# Reading a Nanobody Interface on a DUF559 Domain-Containing Protein

The target is the DUF559 domain-containing protein from *Agromyces bauzanensis*.

Target sequence: MLSLAEMFRCAGTVPAMVALESALNREVLPMQAIETLRTMVPAWAQRQLDLVSPDSDSGLETIARLLVHRLRVLVRTQVEMPGVRRVDLLVGDRLVIELDGRAFHSGEDFERDRVQDLELMLRGYLVVRLSYRMVTDDWDRTHRAVRELVARGLHRWGRAARPWPVFDEARG

Starting nanobody, the first template: QVQLQESGGGLVQAGGSLRLSCVASGRTFSFNIMVWFRQAPGKERKFVAAIFETITLYAESVKGRFTISRDNAKNTVHLQMNSLKPEDTAVYYCHSFDVIYGRNYWGKGTQVTVSS

Backbone model:
């Protein structure tokens, strides 16, 4: 309880919500603990506790829900993209969001991930990478950016965003 | 509005080299994916290489022999083709793809012919 309350102050809302929802989903904390936690967090964080879901089975589910809050768009997590790889988030049917954790960043992993992003973009997907700092330190800016992409319809295929049809067949 | 002009094609002996260039008009050149495709007569158009920022991708048939590069100051993309084989004979097309708006731009192509 005390370390979760400190996360709202120090690590930011999104990391704190990820940790809290993980604890609720794993049944390490009961839902009733939210009432206790509400008394321990700053006033600005108390409303964030109204968004808590015990059904998020990963940090990706939590982030997905927070990113599209009030946007009424479909978001899927861990989506298999034919011929490429599994992606972290798919907003609508075209906007791919990849979350870079500090623990997963390496030279070879970074280069392979960038090549795979190019492969997705050649198929017409719009790929956005969010760093750990964008999620922890710049969340309001990050959320506003995603909202703008959705408002412009960039999460949907549209005629202008049609996949390049011969890329997969021409790959040789 | 991107206009693409290829150059550098021609006839070359097997084992030889050619350098293709594609000059793009437009301030958004550095934000587009630049791609080379090729098409042999009667065949479908095939992917050769792509570049976005500093990231490159190659077809397996050309990996190690071809190098794609870009010069943002001149709005030009190059394809250095080494160790050419007769099966590399094709019309080579420069392609620019604006991923954000899904816009496709094609050059008119340049003929590459590799004799045995």
């Amino acid at each position: 309880m005390l370390s979760l309350a400190e996360m709202f102050r120090c690590a930011g809302t999104v990391p704190a919500m990820v940790a809290l929802e993980s604890a609720l989903n794993r049944e390490v904390l009961p839902m009733q603990a939210i009432e206790t936690l509400r008394t321990m967090v700053p006033a600005w964080a108390q409303r964030q506790l109204d968004l808590v879901s015990p059904d998020s089975d990963s940090g990706l589910e939590t982030i997905a829900r927070l990113l599209v809050h009030r946007l009424r768009v479909l978001v899927r997590t861990q989506v298999e993209m034919p011929g490429v790889r599994r992606v972290d988030l798919l907003v609508g049917d075209r906007l791919v969001i990849e979350l870079d954790g500090r623990a997963f960043h390496s030279g070879e992993d970074f280069e392979r991930d960038r090549v795979q992003d190019l492969e997705l973009m050649l198929r017409g997907y719009l790929v956005v990478r969010l760093s750990y700092r964008m999620v922890t330190d710049d969340w309001d800016r990050t959320h506003r950016a995603v909202r703008e992409l959705v408002a412009r319809g960039l999460h949907r295929w549209g005629r202008a965003a049609r996949p390049w049809p011969v890329f997969d067949e021409a790959r040789g | 509005q991107v206009q693409l002009q290829e150059s550098g094609g021609g006839l070359v002996q097997a084992g030889g080299s050619l350098r293709l260039s594609c000059v793009a008009s437009g301030r958004t050149f550095s934000f587009n994916i630049m791609v080379w495709f090729r098409q042999a007569p009667g065949k479908e158009r095939k992917f050769v290489a792509a570049i976005f920022e500093t990231i490159t991708l190659y077809a397996e048939s050309v990996k190690g022999r071809f190098t794609i590069s870009r010069d943002n100051a001149k709005n030009t993309v190059h394809l250095q083709m080494n160790s050419l084989k007769p099966e590399d004979t094709a019309v080579y097309y420069c392609h620019s793809f604006d991923v954000i708006y899904g816009r496709n731009y094609w050059g008119k192509g340049t003929q590459v012919t590799v004799s045995s």

Every structure and every outcome below comes from computation, not from a laboratory measurement; residues are numbered sequentially along each chain.

## CDR1, CDR2 and the CDR3 glycine

In the template, CDR2 residue L57 packs against the target's E119 and F167, while CDR3 residue G102 lightly contacts the target's R94, A160 and A161. Does the L57F, G102R variant lose affinity for the target?

Yes, affinity is predicted to be lost, by a wide margin, and the template stays as it was. The model finds no reliable placement for either new residue. One plausible burden is the bulk of R102 where glycine had no side chain, though the trial cannot separate the two mutations.

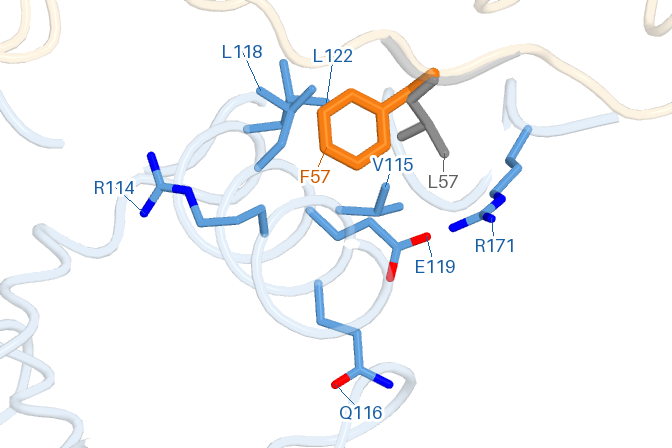
L57F laid onto the earlier design's pose, with the old side chain gray, the new one orange and target residues including V115, L118, E119 and L122 blue. Only one of the repeated predictions is pictured each time, with dashes for its possible hydrogen bonds; a bond that most other predictions lack is treated as absent in the text.

I33, in CDR1, sits among the target's helix residues L118, M121 and L122. E53, in CDR2, forms a salt bridge with the target's R114. How does the pair I33D, E53I look for binding?

Poor: predicted binding deteriorates greatly, so neither mutation is kept. No dependable contacts can be read for the new residues. I33D probably hurts by setting a negative charge among greasy target side chains, but E53I also removes a charged partner, and their shares are unknown.

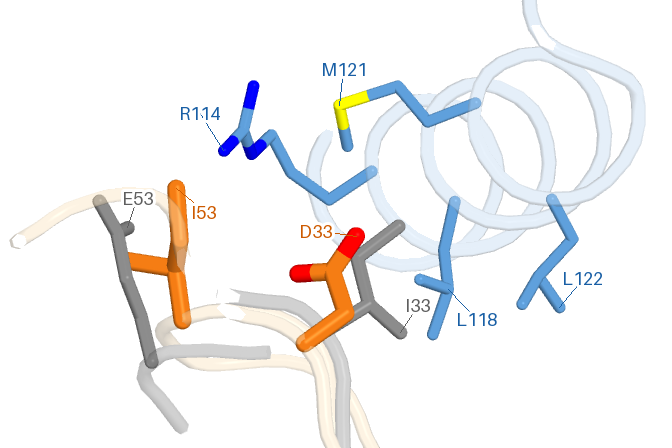
I33D and E53I laid onto the earlier design's pose, with target residues R114, L118, M121 and L122.

Return to L57, against the target's E119 and F167, and G102, beside the target's R94, A160 and A161. Assume L57R and G102L were introduced together. Is binding to the target predicted to drop?

Yes, it is predicted to drop steeply, and the template is unchanged. The model gives no trustworthy position for R57 or L102. A positive charge near E119 might sound attractive, but R57 also gives up leucine's greasy character beside F167, which may cost more.

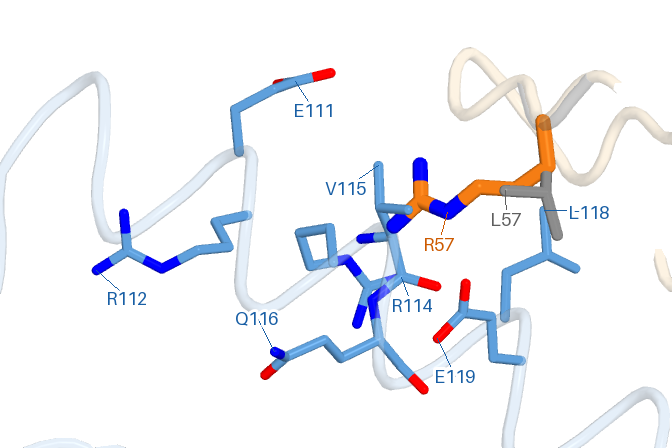
L57R laid onto the earlier design's pose, with target residues including E111, R114, L118 and E119.

## The CDR2 ring and the CDR3 tip

F52, in CDR2, packs on the target's M121. Y101, in CDR3, makes only slight contact with the target's R152 and A160. Does the F52V, Y101F variant lose affinity for the target?

Yes, a large loss of affinity is predicted, and the template carries on without these mutations. The new contacts cannot be read with confidence. Valine is smaller than phenylalanine and has no ring, so it probably covers M121 less well; whether Y101F adds to the damage is unclear.

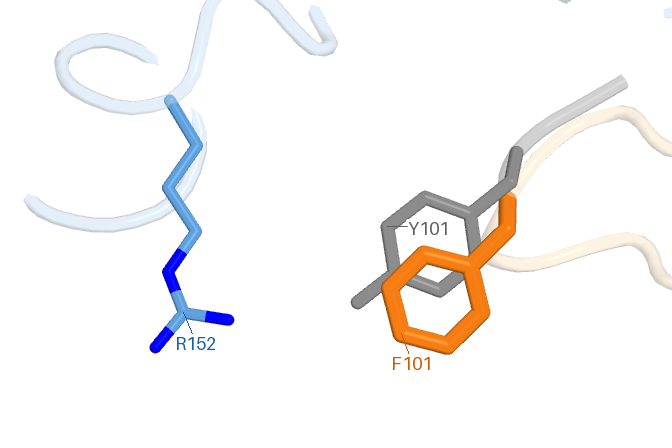
Y101F laid onto the earlier design's pose, with target residue R152.

The next trial changes F52 again, still packed on the target's M121, along with I100 in CDR3. I100 packs on the target's L154, and its backbone hydrogen-bonds to the target's R94. How does F52D, I100Q look for binding?

Poor again, with binding predicted to be far weaker; both mutations are dropped. No settled pose shows what D52 or Q100 would touch. Both replace greasy side chains with polar ones beside greasy target residues, a likely shared weakness.

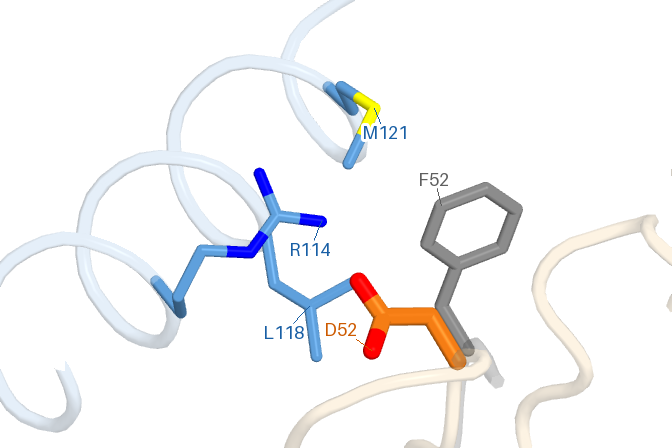
F52D laid onto the earlier design's pose, with target residues R114, L118 and M121.

Y101 grazes the target's R152 and A160, and N104, also in CDR3, grazes the target's W164. Assume Y101F and N104S were introduced. Is binding to the target predicted to drop?

Yes, it is predicted to drop clearly, and the template stands. The replacements have no well-defined contacts in the model. Y101F removes just a hydroxyl group and N104S shortens a polar side chain; the light original contacts do not explain the result.

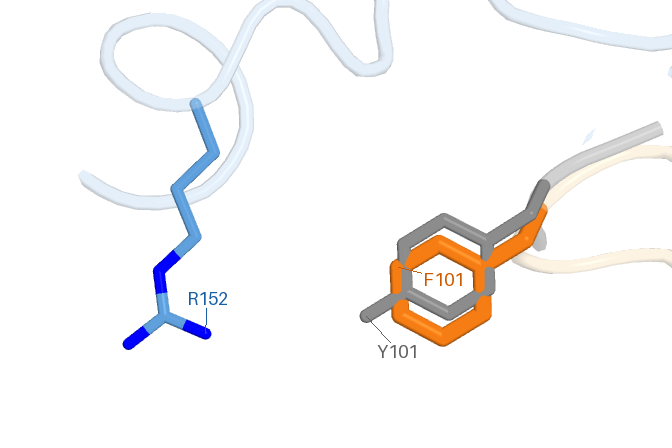
Y101F, with target residue R152.

## The greasy patch and its charged edge

I33 packs on the target's L118, M121 and L122; L57 packs on the target's E119 and F167. Does the I33L, L57I variant lose affinity for the target?

Yes, affinity is predicted to fall heavily, and the template keeps I33 and L57. Neither new side chain has a firm modelled position. Leucine and isoleucine are equally large and similarly greasy, differing mainly in branching, so the result hints that shape matters here as well as greasiness.

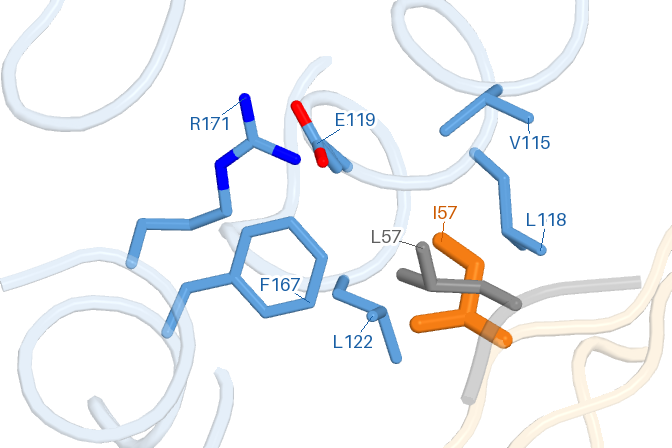
L57I, with target residues including L118, E119, L122 and F167.

A50, a small CDR2 residue, packs on the target's L122, and L57 still lies against the target's E119 and F167. How does A50T, L57H look for binding?

Poor: a severe decline in binding is predicted, and the template does not change. The model cannot say with confidence where T50 and H57 end up. Both mutations bring polarity to a largely greasy area, a reasonable suspect, but their effects cannot be divided.

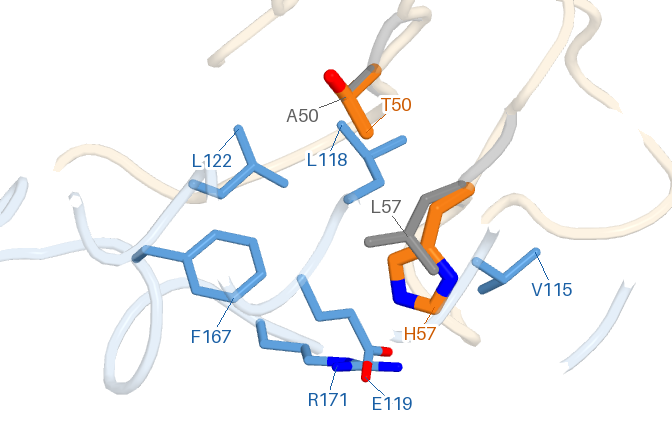
L57H and A50T laid onto the earlier design's pose, with target residues including L118, E119, L122 and F167.

E53 holds its salt bridge with the target's R114. R103, in CDR3, makes slight contact with the target's A160. Assume E53V and R103T were introduced. Is binding to the target predicted to drop?

Yes, predicted to drop sharply, so the template retains E53 and R103. No reliable new contacts emerge. Valine has no charge to pair with R114, which probably contributes, although R103T changes a second charged position at the same time.

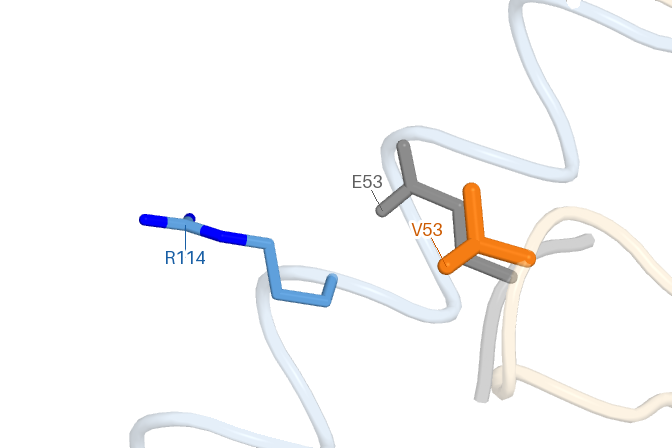
E53V, with target residue R114.

## Across CDR3 and back to CDR1

Y101 lies lightly against the target's R152 and A160, and N104 against the target's W164. Does the Y101I, N104F variant lose affinity for the target?

Yes, a large loss is predicted, and both mutations are left out of the template. The modelled placement is too uncertain to show new contacts. Y101I removes a ring and a hydroxyl while N104F adds a bulky ring, and nothing in the contacts reveals which change matters more.

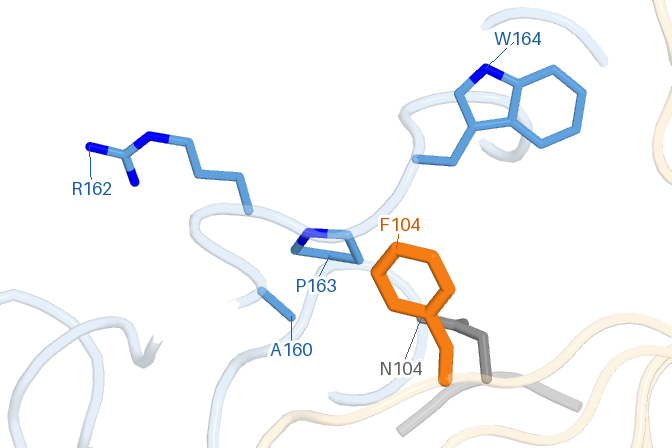
N104F, with target residues A160, R162, P163 and W164.

I55, in CDR2, packs on the target's R114, V115 and L118. F97, in CDR3, packs on the target's G124. How does I55Y, F97S look for binding?

Poor: binding is predicted to weaken greatly, and the template remains as before. Neither Y55 nor S97 settles into a believable contact. Tyrosine is much bulkier than isoleucine and may crowd the helix, but F97S also strips away a large greasy side chain.

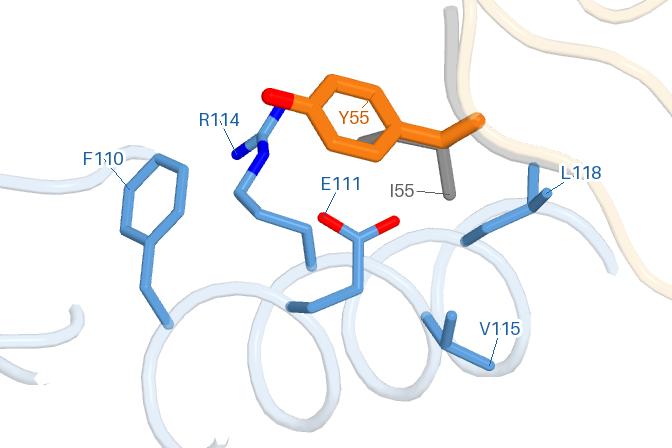
I55Y laid onto the earlier design's pose, with target residues F110, E111, R114, V115 and L118.

I33 sits against the target's L118, M121 and L122, and R103 brushes the target's A160. Assume I33L and R103N were introduced. Is binding to the target predicted to drop?

Yes, a steep drop is predicted, leaving the template untouched. The contacts of L33 and N103 stay unresolved. The altered branching of L33 may fit the patch poorly, yet the loss of R103's charge is an equally open possibility.

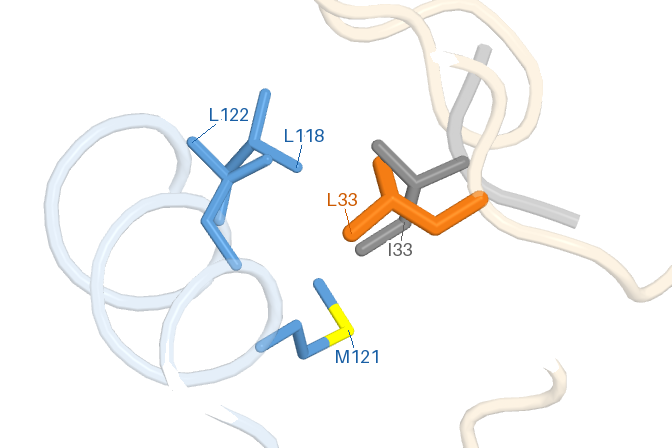
I33L, with target residues L118, M121 and L122.

## CDR2 and CDR3 together

F52 packs on the target's M121, and G102 lightly touches the target's R94, A160 and A161. Does the F52Y, G102N variant lose affinity for the target?

No, it is predicted to gain affinity, and both mutations enter the template. Y52 still packs on M121, while N102 lightly contacts the target's R94, A160 and P163. Keeping an aromatic ring at 52 likely preserves that packing; how much each mutation contributes is unknown.

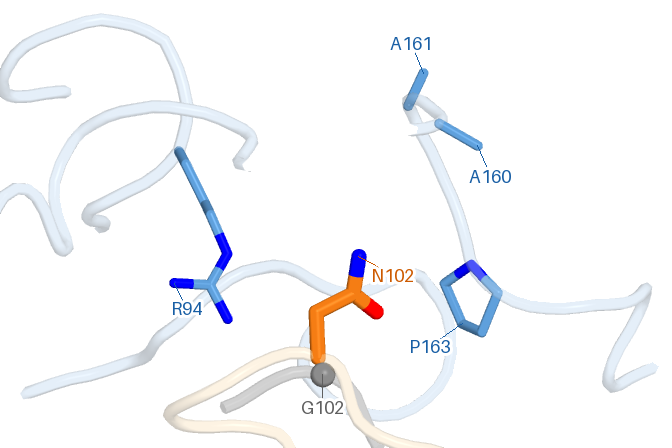
G102N, with target residues R94, A160, A161 and P163.

In this new template, A59 in CDR2 has no steady contact with the target, and F97 packs on the target's G124 and P163. How does A59R, F97Q look for binding?

Promising: binding is predicted to improve, and both mutations are carried forward. R59 still has no steady contact. The side chain of Q97 hydrogen-bonds to the backbone of the target's M121 and packs on the target's L122. That polar bond may offset the lost ring, though A59R might also help.

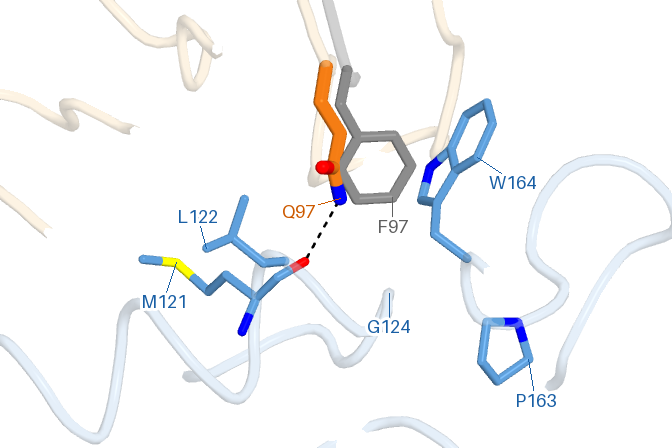
F97Q, with target residues M121, L122, G124, P163 and W164.

I33 keeps its place against the target's L118, M121 and L122; H95, in CDR3, has no steady target contact. Assume I33M and H95W were introduced. Is binding to the target predicted to drop?

Yes, it is predicted to drop markedly, and the template keeps I33 and H95. The model offers no clear pose for either replacement. Methionine is greasy too, so lost greasiness is an unlikely cause; the much larger W95 may be hard to accommodate, but this is unproven.

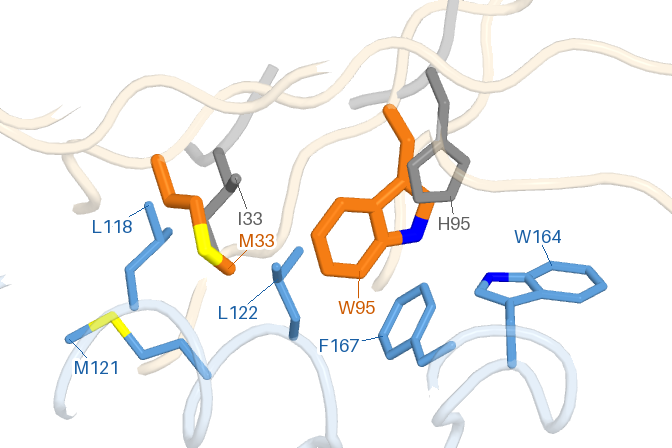
I33M and H95W, with target residues L118, M121, L122, W164 and F167.

I55 packs on the target's R114, V115 and L118. V99, in CDR3, packs on the target's M121, and its backbone hydrogen-bonds to the target's R94. Does the I55T, V99P variant lose affinity for the target?

No, affinity is predicted to rise, and the template takes up both mutations. T55 keeps all three contacts, and P99 still packs on M121. The backbone bond to R94 disappears, as does the contact between the binder's F37 and the target's V166. Threonine is compact enough to keep its packing, but the contacts alone do not explain the gain.

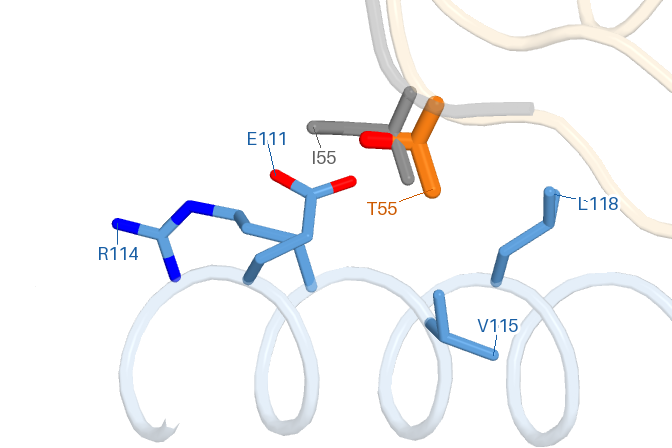
I55T, with target residues E111, R114, V115 and L118.

L57 packs on the target's E119 and F167, while R59, already in the template, has no steady target contact. How does L57G, R59K look for binding?

Poor: binding is predicted to worsen plainly, and the template keeps L57 and R59. G57 now only grazes the target's L118, while K59 gains a salt bridge with the target's E169. The whole pose also shifts. Losing leucine's side chain probably outweighs the new charged contact.

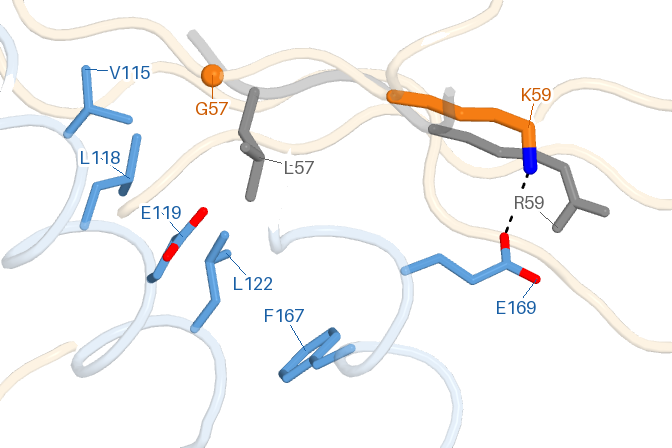
L57G and R59K, with target residues V115, L118, E119, L122, F167 and E169.

## The assembled interface

The best design is the template carrying F52Y, G102N, A59R, F97Q, I55T and V99P. It is predicted to bind far better than the start, with moderate confidence in the modelled interface.

Final nanobody sequence: QVQLQESGGGLVQAGGSLRLSCVASGRTFSFNIMVWFRQAPGKERKFVAAIYETTTLYRESVKGRFTISRDNAKNTVHLQMNSLKPEDTAVYYCHSQDPIYNRNYWGKGTQVTVSS

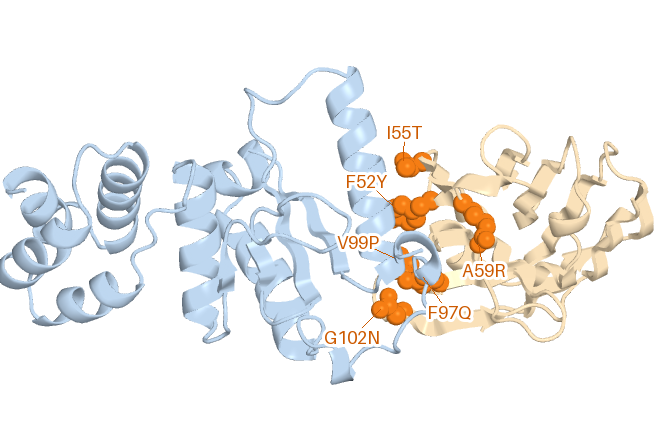
The whole final complex, with the target pale blue, the binder pale orange and the side chains that differ from the start shown as orange spheres.

## What this target wants from a binder

The predictions favor a greasy core facing the target's helix residues L118, M121 and L122. Binder positions 33 and 50 belong to it: keep I33 and the small A50. Aspartate, leucine and methionine at 33, and threonine at 50, all appear in losing pairs, so caution is wise even though no trial isolates them.

At 52, favor an aromatic ring against M121; avoid valine and aspartate. At 55, compact threonine keeps its packing, whereas bulky tyrosine appears in a losing pair. At 57, leucine is the safest choice beside E119 and F167: phenylalanine, arginine, isoleucine, histidine and glycine all come with losses, always alongside another mutation.

In CDR3, glutamine at 97 gains a polar bond to M121's backbone, and proline at 99 is tolerated. Keep I100, which packs on L154 and bonds through its backbone to R94. At 102, the final model favors asparagine, whose side chain hydrogen-bonds to the backbones of the target's G124 and A161; arginine and leucine there accompany losses. Y101, R103 and N104 are best left alone, although their contacts do not fully explain why.

Framework residues F37 and W106 pack on the target's W164, and F47 on its V166, so these large aromatic side chains are worth keeping, though none was tested. Treat E53 with care: replacing it accompanies losses, yet its salt bridge with R114 is absent from the main contacts of the final model.